Reshaping a minibinder against a thioredoxin-like domain

The surface covered by the binder ran from a loop carrying a tryptophan and a cysteine, across a stretch of loop and strand, to a short helix bearing arginines and an isoleucine. It belonged to a thioredoxin-like fold domain-containing protein from Candidatus Acidulodesulfobacterales.

Target sequence: MNSNSEDSGAHRDGNDNIGDAADITKENKKAIKHEVILLVSKWCEECVPADRVWKTLFDERKDFTYRLIDVSEPEGRRISISLYIRSVPSTIIDGKLSYVGIPTKEDANELLS

Starting binder, 66 residues: QRLIFDLIFENMSREEKIEPLREWFELFQEEEDDVEFTEEDADDVLEEGEDDDFDLLEWFERRLAQ

Predicted structure:
Amino acid sequence: MNSNSEDSGAHRDGNDNIGDAADITKENKKAIKHEVILLVSKWCEECVPADRVWKTLFDERKDFTYRLIDVSEPEGRRISISLYIRSVPSTIIDGKLSYVGIPTKEDANELLS
Amino acid sequence: QRLIFDLIFENMSREEKIEPLREWFELFQEEEDDVEFTEEDADDVLEEGEDDDFDLLEWFERRLAQ
């Protein structure tokens, strides 16, 4: 496919193979590698920026599932009790408490490597 | 980060906290435990909960060890 050559004017960045269609198409064959849960609470101001970091990464990587779970709901209670989690926001990856607080995007990427 | 005990019970009166505390304790118990969470237990948790570093789950562990 000769998609790029046009490069020129008209601001058509979309035709420079951004997001390489082959990589996107191969997503159908990629296994999901991780499950990420962010444990949050209704009154938690710090949970907003933590969610923003994980959502940004989720839009970019597509190799993990991402859920927000409120600690006051039954599932959140079970998670906090079973993993002995005492504060929010907390990040659980593949069933293990992996980070407490607000990660940077770089930290979040490293947690998934 | 914020402590879960502080966040869950923010904006609740003392009386409003009792049933959620009982529910958390019941969920914390294993099948082999059969310990009732009494009103005295709730009073104790709420009094100790005034400390900055109160740990609810650690309190539950101590209570079940009695």

All structures and binding effects below were computed, and none was measured in an experiment. Each step edited the parent sequence, meaning the best design up to that point.

In the first step, the binder edits E10P/L27K/F28Y were predicted to reduce affinity for the target. They put proline in a loop, and a positive charge and a hydroxyl on helix 2. Neither the start nor the variant could be placed reliably on the target, so no contact explained the drop.

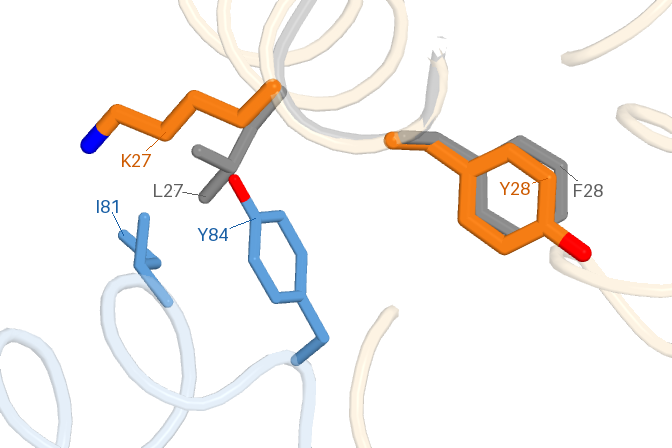
L27K/F28Y near target Ile81 and Tyr84, with the old binder laid onto the new pose (old side chains gray, new ones orange, target residues blue). Only one of the repeated predictions is pictured each time, with dashes for its possible hydrogen bonds; only those that persist from model to model count as bonds in the text.

In the F28L variant, modelled binding was weaker than in the parent sequence. This lone edit suggested that the aromatic ring served better than leucine here, although the binding position remained uncertain.

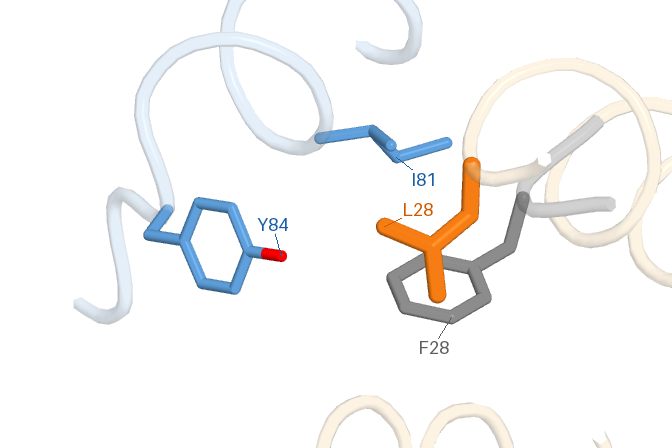
F28L near target Ile81 and Tyr84.

With E23W/L57K, predicted affinity was compromised. Helix 2 traded an acid for a bulky ring, and helix 4 traded a hydrophobic side chain for a charged one. Without a dependable pose, neither could be blamed individually.

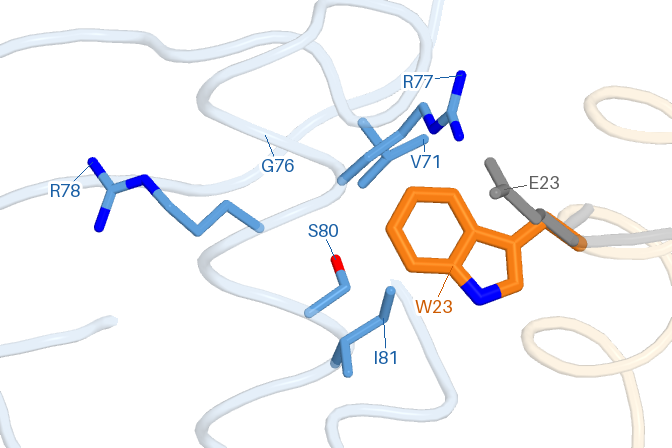
E23W near target Arg77, Arg78 and Ile81, with the old binder laid onto the new pose.

After L27I/F28L/E61Y, computed affinity was reduced. The set included the leucine that had already fared poorly alone, and again there were no trustworthy contacts to read. The starting binder remained the parent sequence.

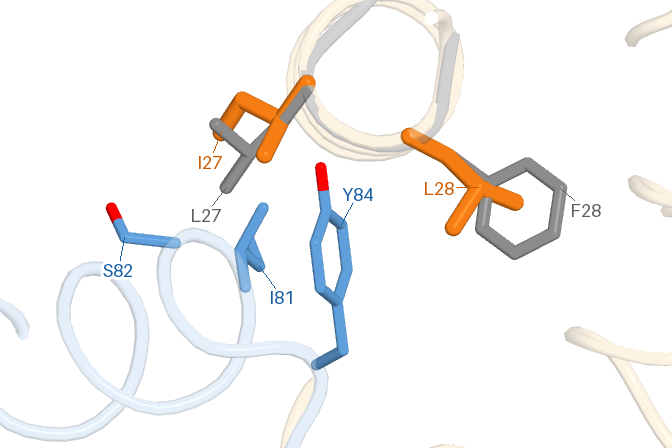
L27I/F28L near target Ile81, Ser82 and Tyr84, with the old binder laid onto the new pose.

Q1P/W24A gave a better predicted binder and became the parent sequence. A credible pose now emerged, in which binder Ala24 rested against target Ile81 while Pro1 made no consistent contact. Removing a large ring may have let helix 2 settle, but the two edits were not separated.

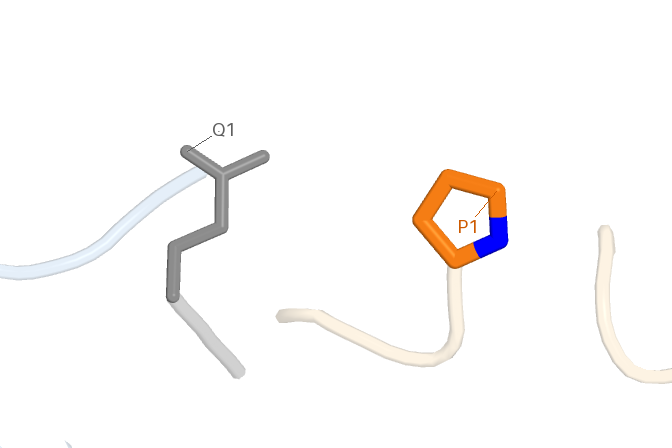
Q1P, with the old binder laid onto the new pose and no target residue close enough to draw.

R2T/L27D was predicted to reduce affinity sharply, and the pose became unreliable. Binder Arg2 had made no lasting contact, whereas Leu27 had lain against target Arg78. Losing that packing may have mattered in this particular parent sequence, though the effect of Thr2 could not be excluded.

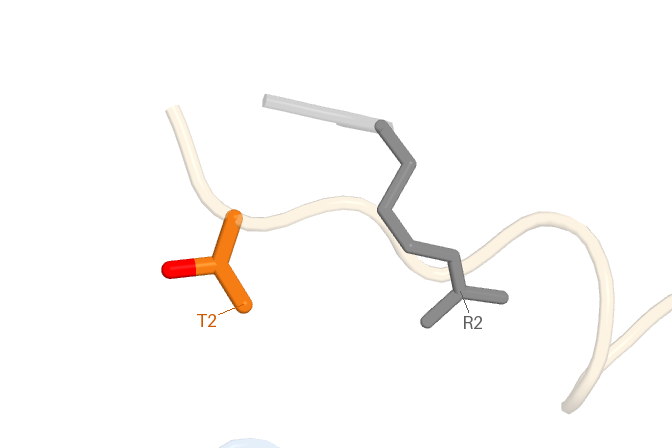
R2T, with the variant laid onto the earlier pose and no target residue close enough to draw.

In the D55V/E61R variant, modelled binding was much weaker, with no convincing pose. Binder Asp55 had formed a salt bridge with target Arg86, and Glu61 had only grazed target Tyr84. Valine cannot pair with a charge, and the added arginine probably suited this arginine-bearing surface poorly.

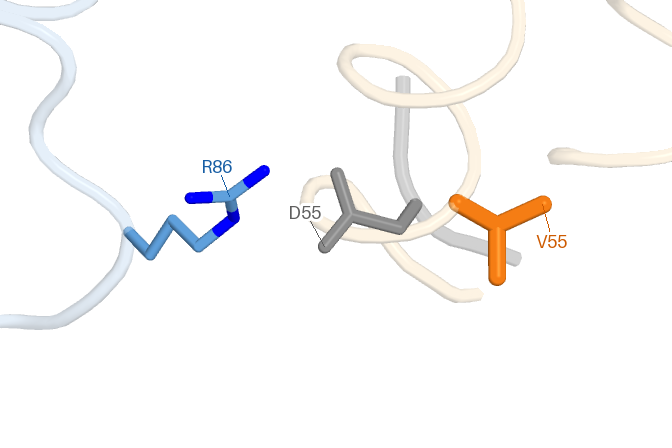
D55V beside target Arg86, with the variant laid onto the earlier pose.

With L7Q/I8G, predicted affinity was severely compromised and the pose was lost again. On binder helix 1, Leu7 had packed against target Ser41 and Ile8 against target Arg77. Both hydrophobic side chains went at once, and glycine may also have loosened the helix.

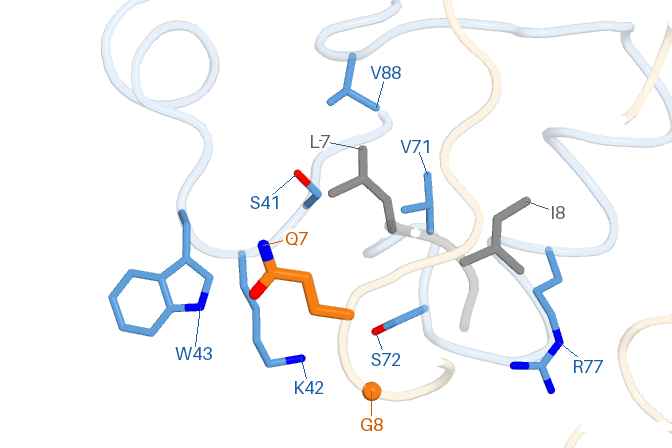
L7Q/I8G near target Ser41, Trp43, Val71 and Arg77, with the variant laid onto the earlier pose.

After L27I/F28I, computed affinity was essentially unchanged, so the parent sequence stayed. Binder Ile27 kept the contact with target Arg78 and also reached Ile81 and Ser82, while Ile28 covered target Ile81 and Tyr84 as phenylalanine had. Touching more residues did not in itself improve the prediction.

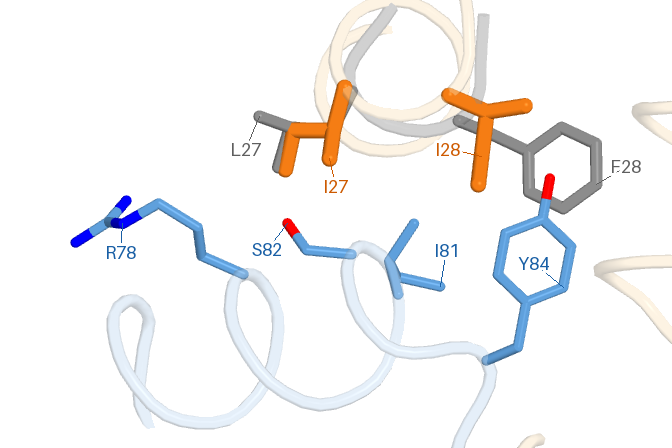
L27I/F28I against target Arg78, Ile81, Ser82 and Tyr84.

I8L/L27D gave a far better predicted binder and was carried forward. Binder Leu8 still packed against target Arg77, and added a contact with Val71 and a backbone hydrogen bond to Arg77. Asp27 lay against target Arg78 as leucine had, now offering an opposite charge. Elsewhere, binder Pro1 met target Cys44 and Val88, making a backbone hydrogen bond with the latter, while binder Ile4 left target Arg86.

L27D had earlier been part of a large predicted loss, so its accompanying edit evidently mattered. A better seated helix 1 may have allowed the aspartate to be useful, but neither edit was tested alone.

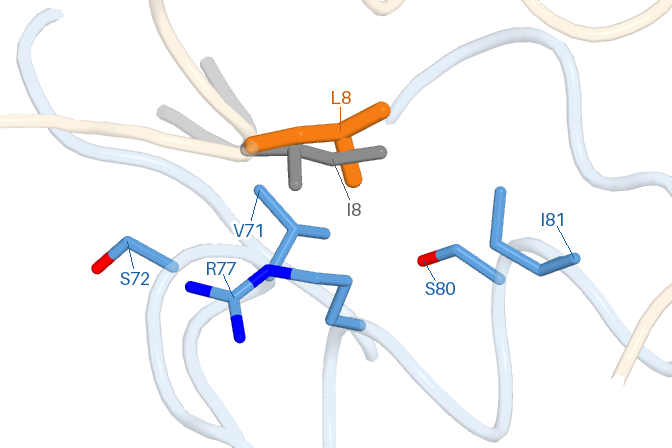
I8L near target Val71, Ser72 and Arg77.

L7M was predicted to enhance affinity and joined the parent sequence. Methionine packed against target Ser41 just as leucine had, so the contacts did not explain the gain, though its flexible, unbranched chain may have fitted the loop more easily. The gain came despite binder Glu10 moving close to the like-charged target Asp70.

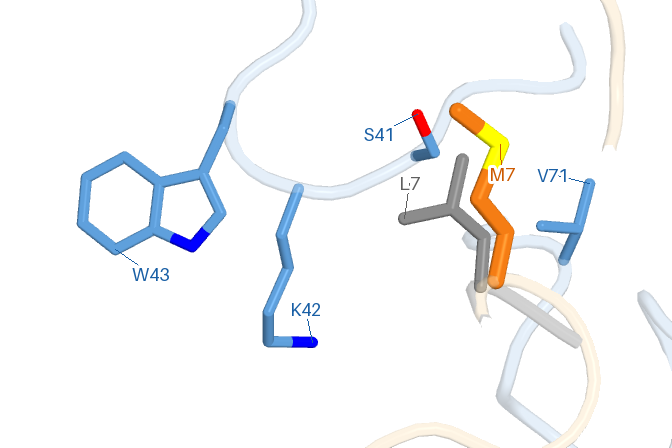
L7M near target Ser41, Lys42, Trp43 and Val71.

In the E10K/A24W/L57Y variant, modelled binding was stronger, and all three edits were kept. Binder Glu10 had touched target Lys42 and sat near Asp70, whereas Lys10 removed that likely repulsion and packed against target Trp43. Binder Trp24 spread over target Arg77, Ser80 and Ile81, where alanine had reached only Ile81. Binder Tyr57 retained leucine's packing against target Ile81, Tyr84 and Arg86 and added hydrogen bonds to the backbone of Ser80 and Ile85.

The pose also shifted. Binder Pro1 moved to target Val100, binder Arg2 took over the backbone bond with target Val88, and binder Ile4 gained target Val71. No single edit could take the credit, but the return of tryptophan showed that a large residue at position 24 was acceptable in these new surroundings.

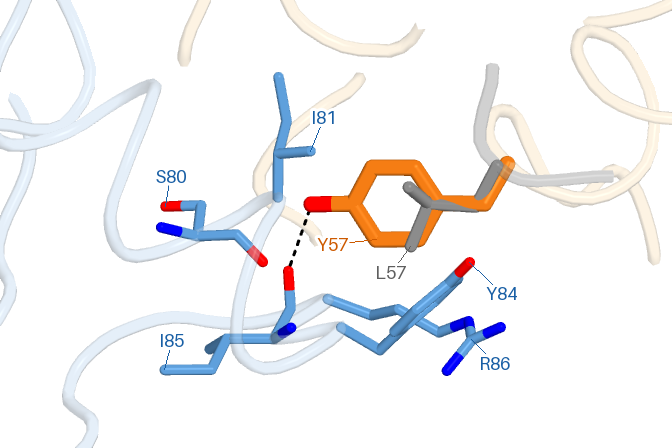
L57Y against target Ser80, Ile81, Tyr84, Ile85 and Arg86.

With N11R, predicted affinity was compromised. Arginine packed against target Trp43 as asparagine had, but binder Lys10 lost its contact with that ring while Met7 gained one. A long, positive side chain beside Lys10 may have unsettled the loop, so Asn11 stayed.

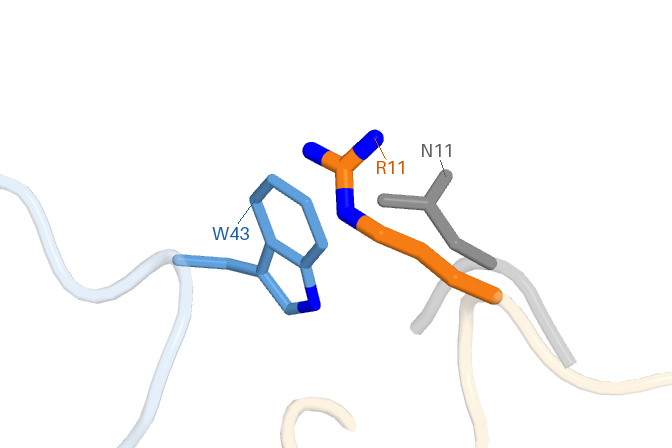
N11R beside target Trp43.

After Y57W, computed affinity was greatly reduced. Tryptophan packed more widely, adding target Ser80 and Ile85, and kept the hydrogen bond to the Ile85 backbone, but lost the one to Ser80. Binder Asp27 also lost a salt bridge it had by then formed with target Arg78, while Met7 picked up target Ser41. The site apparently valued the size and hydroxyl of tyrosine over extra ring surface.

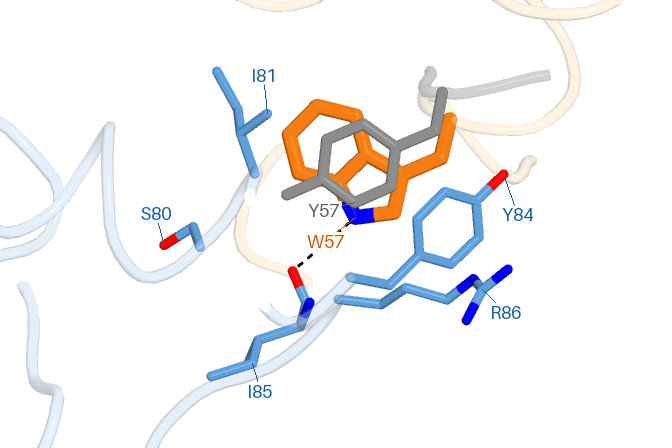
Y57W against target Ser80, Ile81, Tyr84, Ile85 and Arg86.

R2T/F9L brought no real change in predicted binding and was not kept. Binder Thr2 preserved the backbone bond with target Val88 and added hydrogen bonds to target Glu46, while position 9 had no stable contact with either side chain. Binder Met7 gained target Ser41 and Trp43, but Leu8 lost target Val71, so gains and losses may have cancelled. Thr2 was evidently tolerable in this setting.

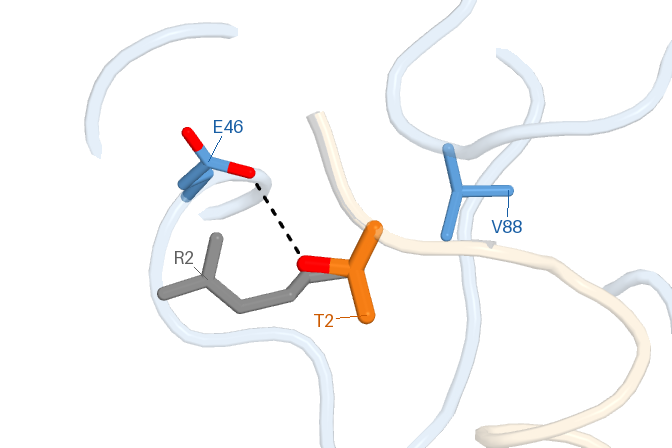
R2T near target Glu46 and Val88.

L3P/E23D/W24A was predicted to reduce affinity heavily, leaving no reliable pose. Binder Leu3 had only brushed target Arg86 and Ser87, but Glu23 had formed a salt bridge with target Arg77, and Trp24 had covered Arg77, Ser80 and Ile81. A shorter acid and a missing ring plausibly weakened that patch, and proline may have constrained the nearby backbone next to Arg2. Since W24A had earlier accompanied a gain, its effect probably depended on context.

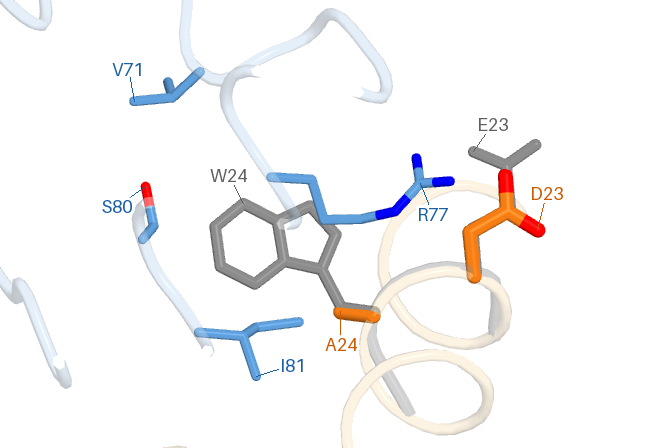
W24A/E23D near target Val71, Arg77, Ser80 and Ile81, with the variant laid onto the earlier pose.

The best design overall was the one reached with E10K/A24W/L57Y. It differed from the start by Q1P/L7M/I8L/E10K/L27D/L57Y, had a confidently modelled interface, and was predicted to bind far better.

Final sequence: PRLIFDMLFKNMSREEKIEPLREWFEDFQEEEDDVEFTEEDADDVLEEGEDDDFDLYEWFERRLAQ

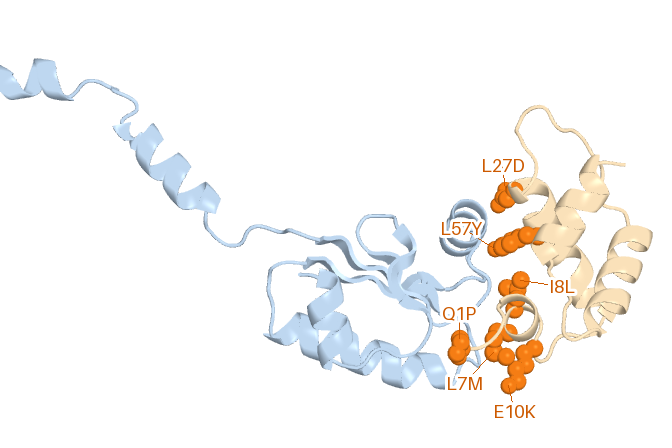
The final complex, with the target pale blue, the binder pale orange and side chains that differ from the start shown as orange spheres.

The predictions favored a binder whose N-terminal backbone paired with the target loop, Arg2 with target Val88 and Ile4 with target Arg86. They favored hydrophobic side chains along helix 1, with Ile4 against target Val71 and Ile85 through Val88, Met7 against Cys44, and Leu8 against Val71 and Ser72. Binder Lys10 and Asn11 covered target Trp43.

Around target Ile81 and Tyr84, the favored design used aromatics, namely Trp24, Phe28 and especially Tyr57, which both packed and hydrogen bonded to the target backbone. Acids bordered this patch, with binder Glu23 paired to target Arg77, Asp27 to Arg77 and Arg78, and Asp55 to Arg86, while Glu61 hydrogen bonded to Tyr84.

The clearest things to avoid, each predicted to hurt on its own, were tryptophan at 57, arginine at 11 and, in the starting binder, leucine at 28. Combined edits also argued against stripping the hydrophobic residues from 7 and 8, removing the acids at 55 and 61, or shrinking 23 and 24 together.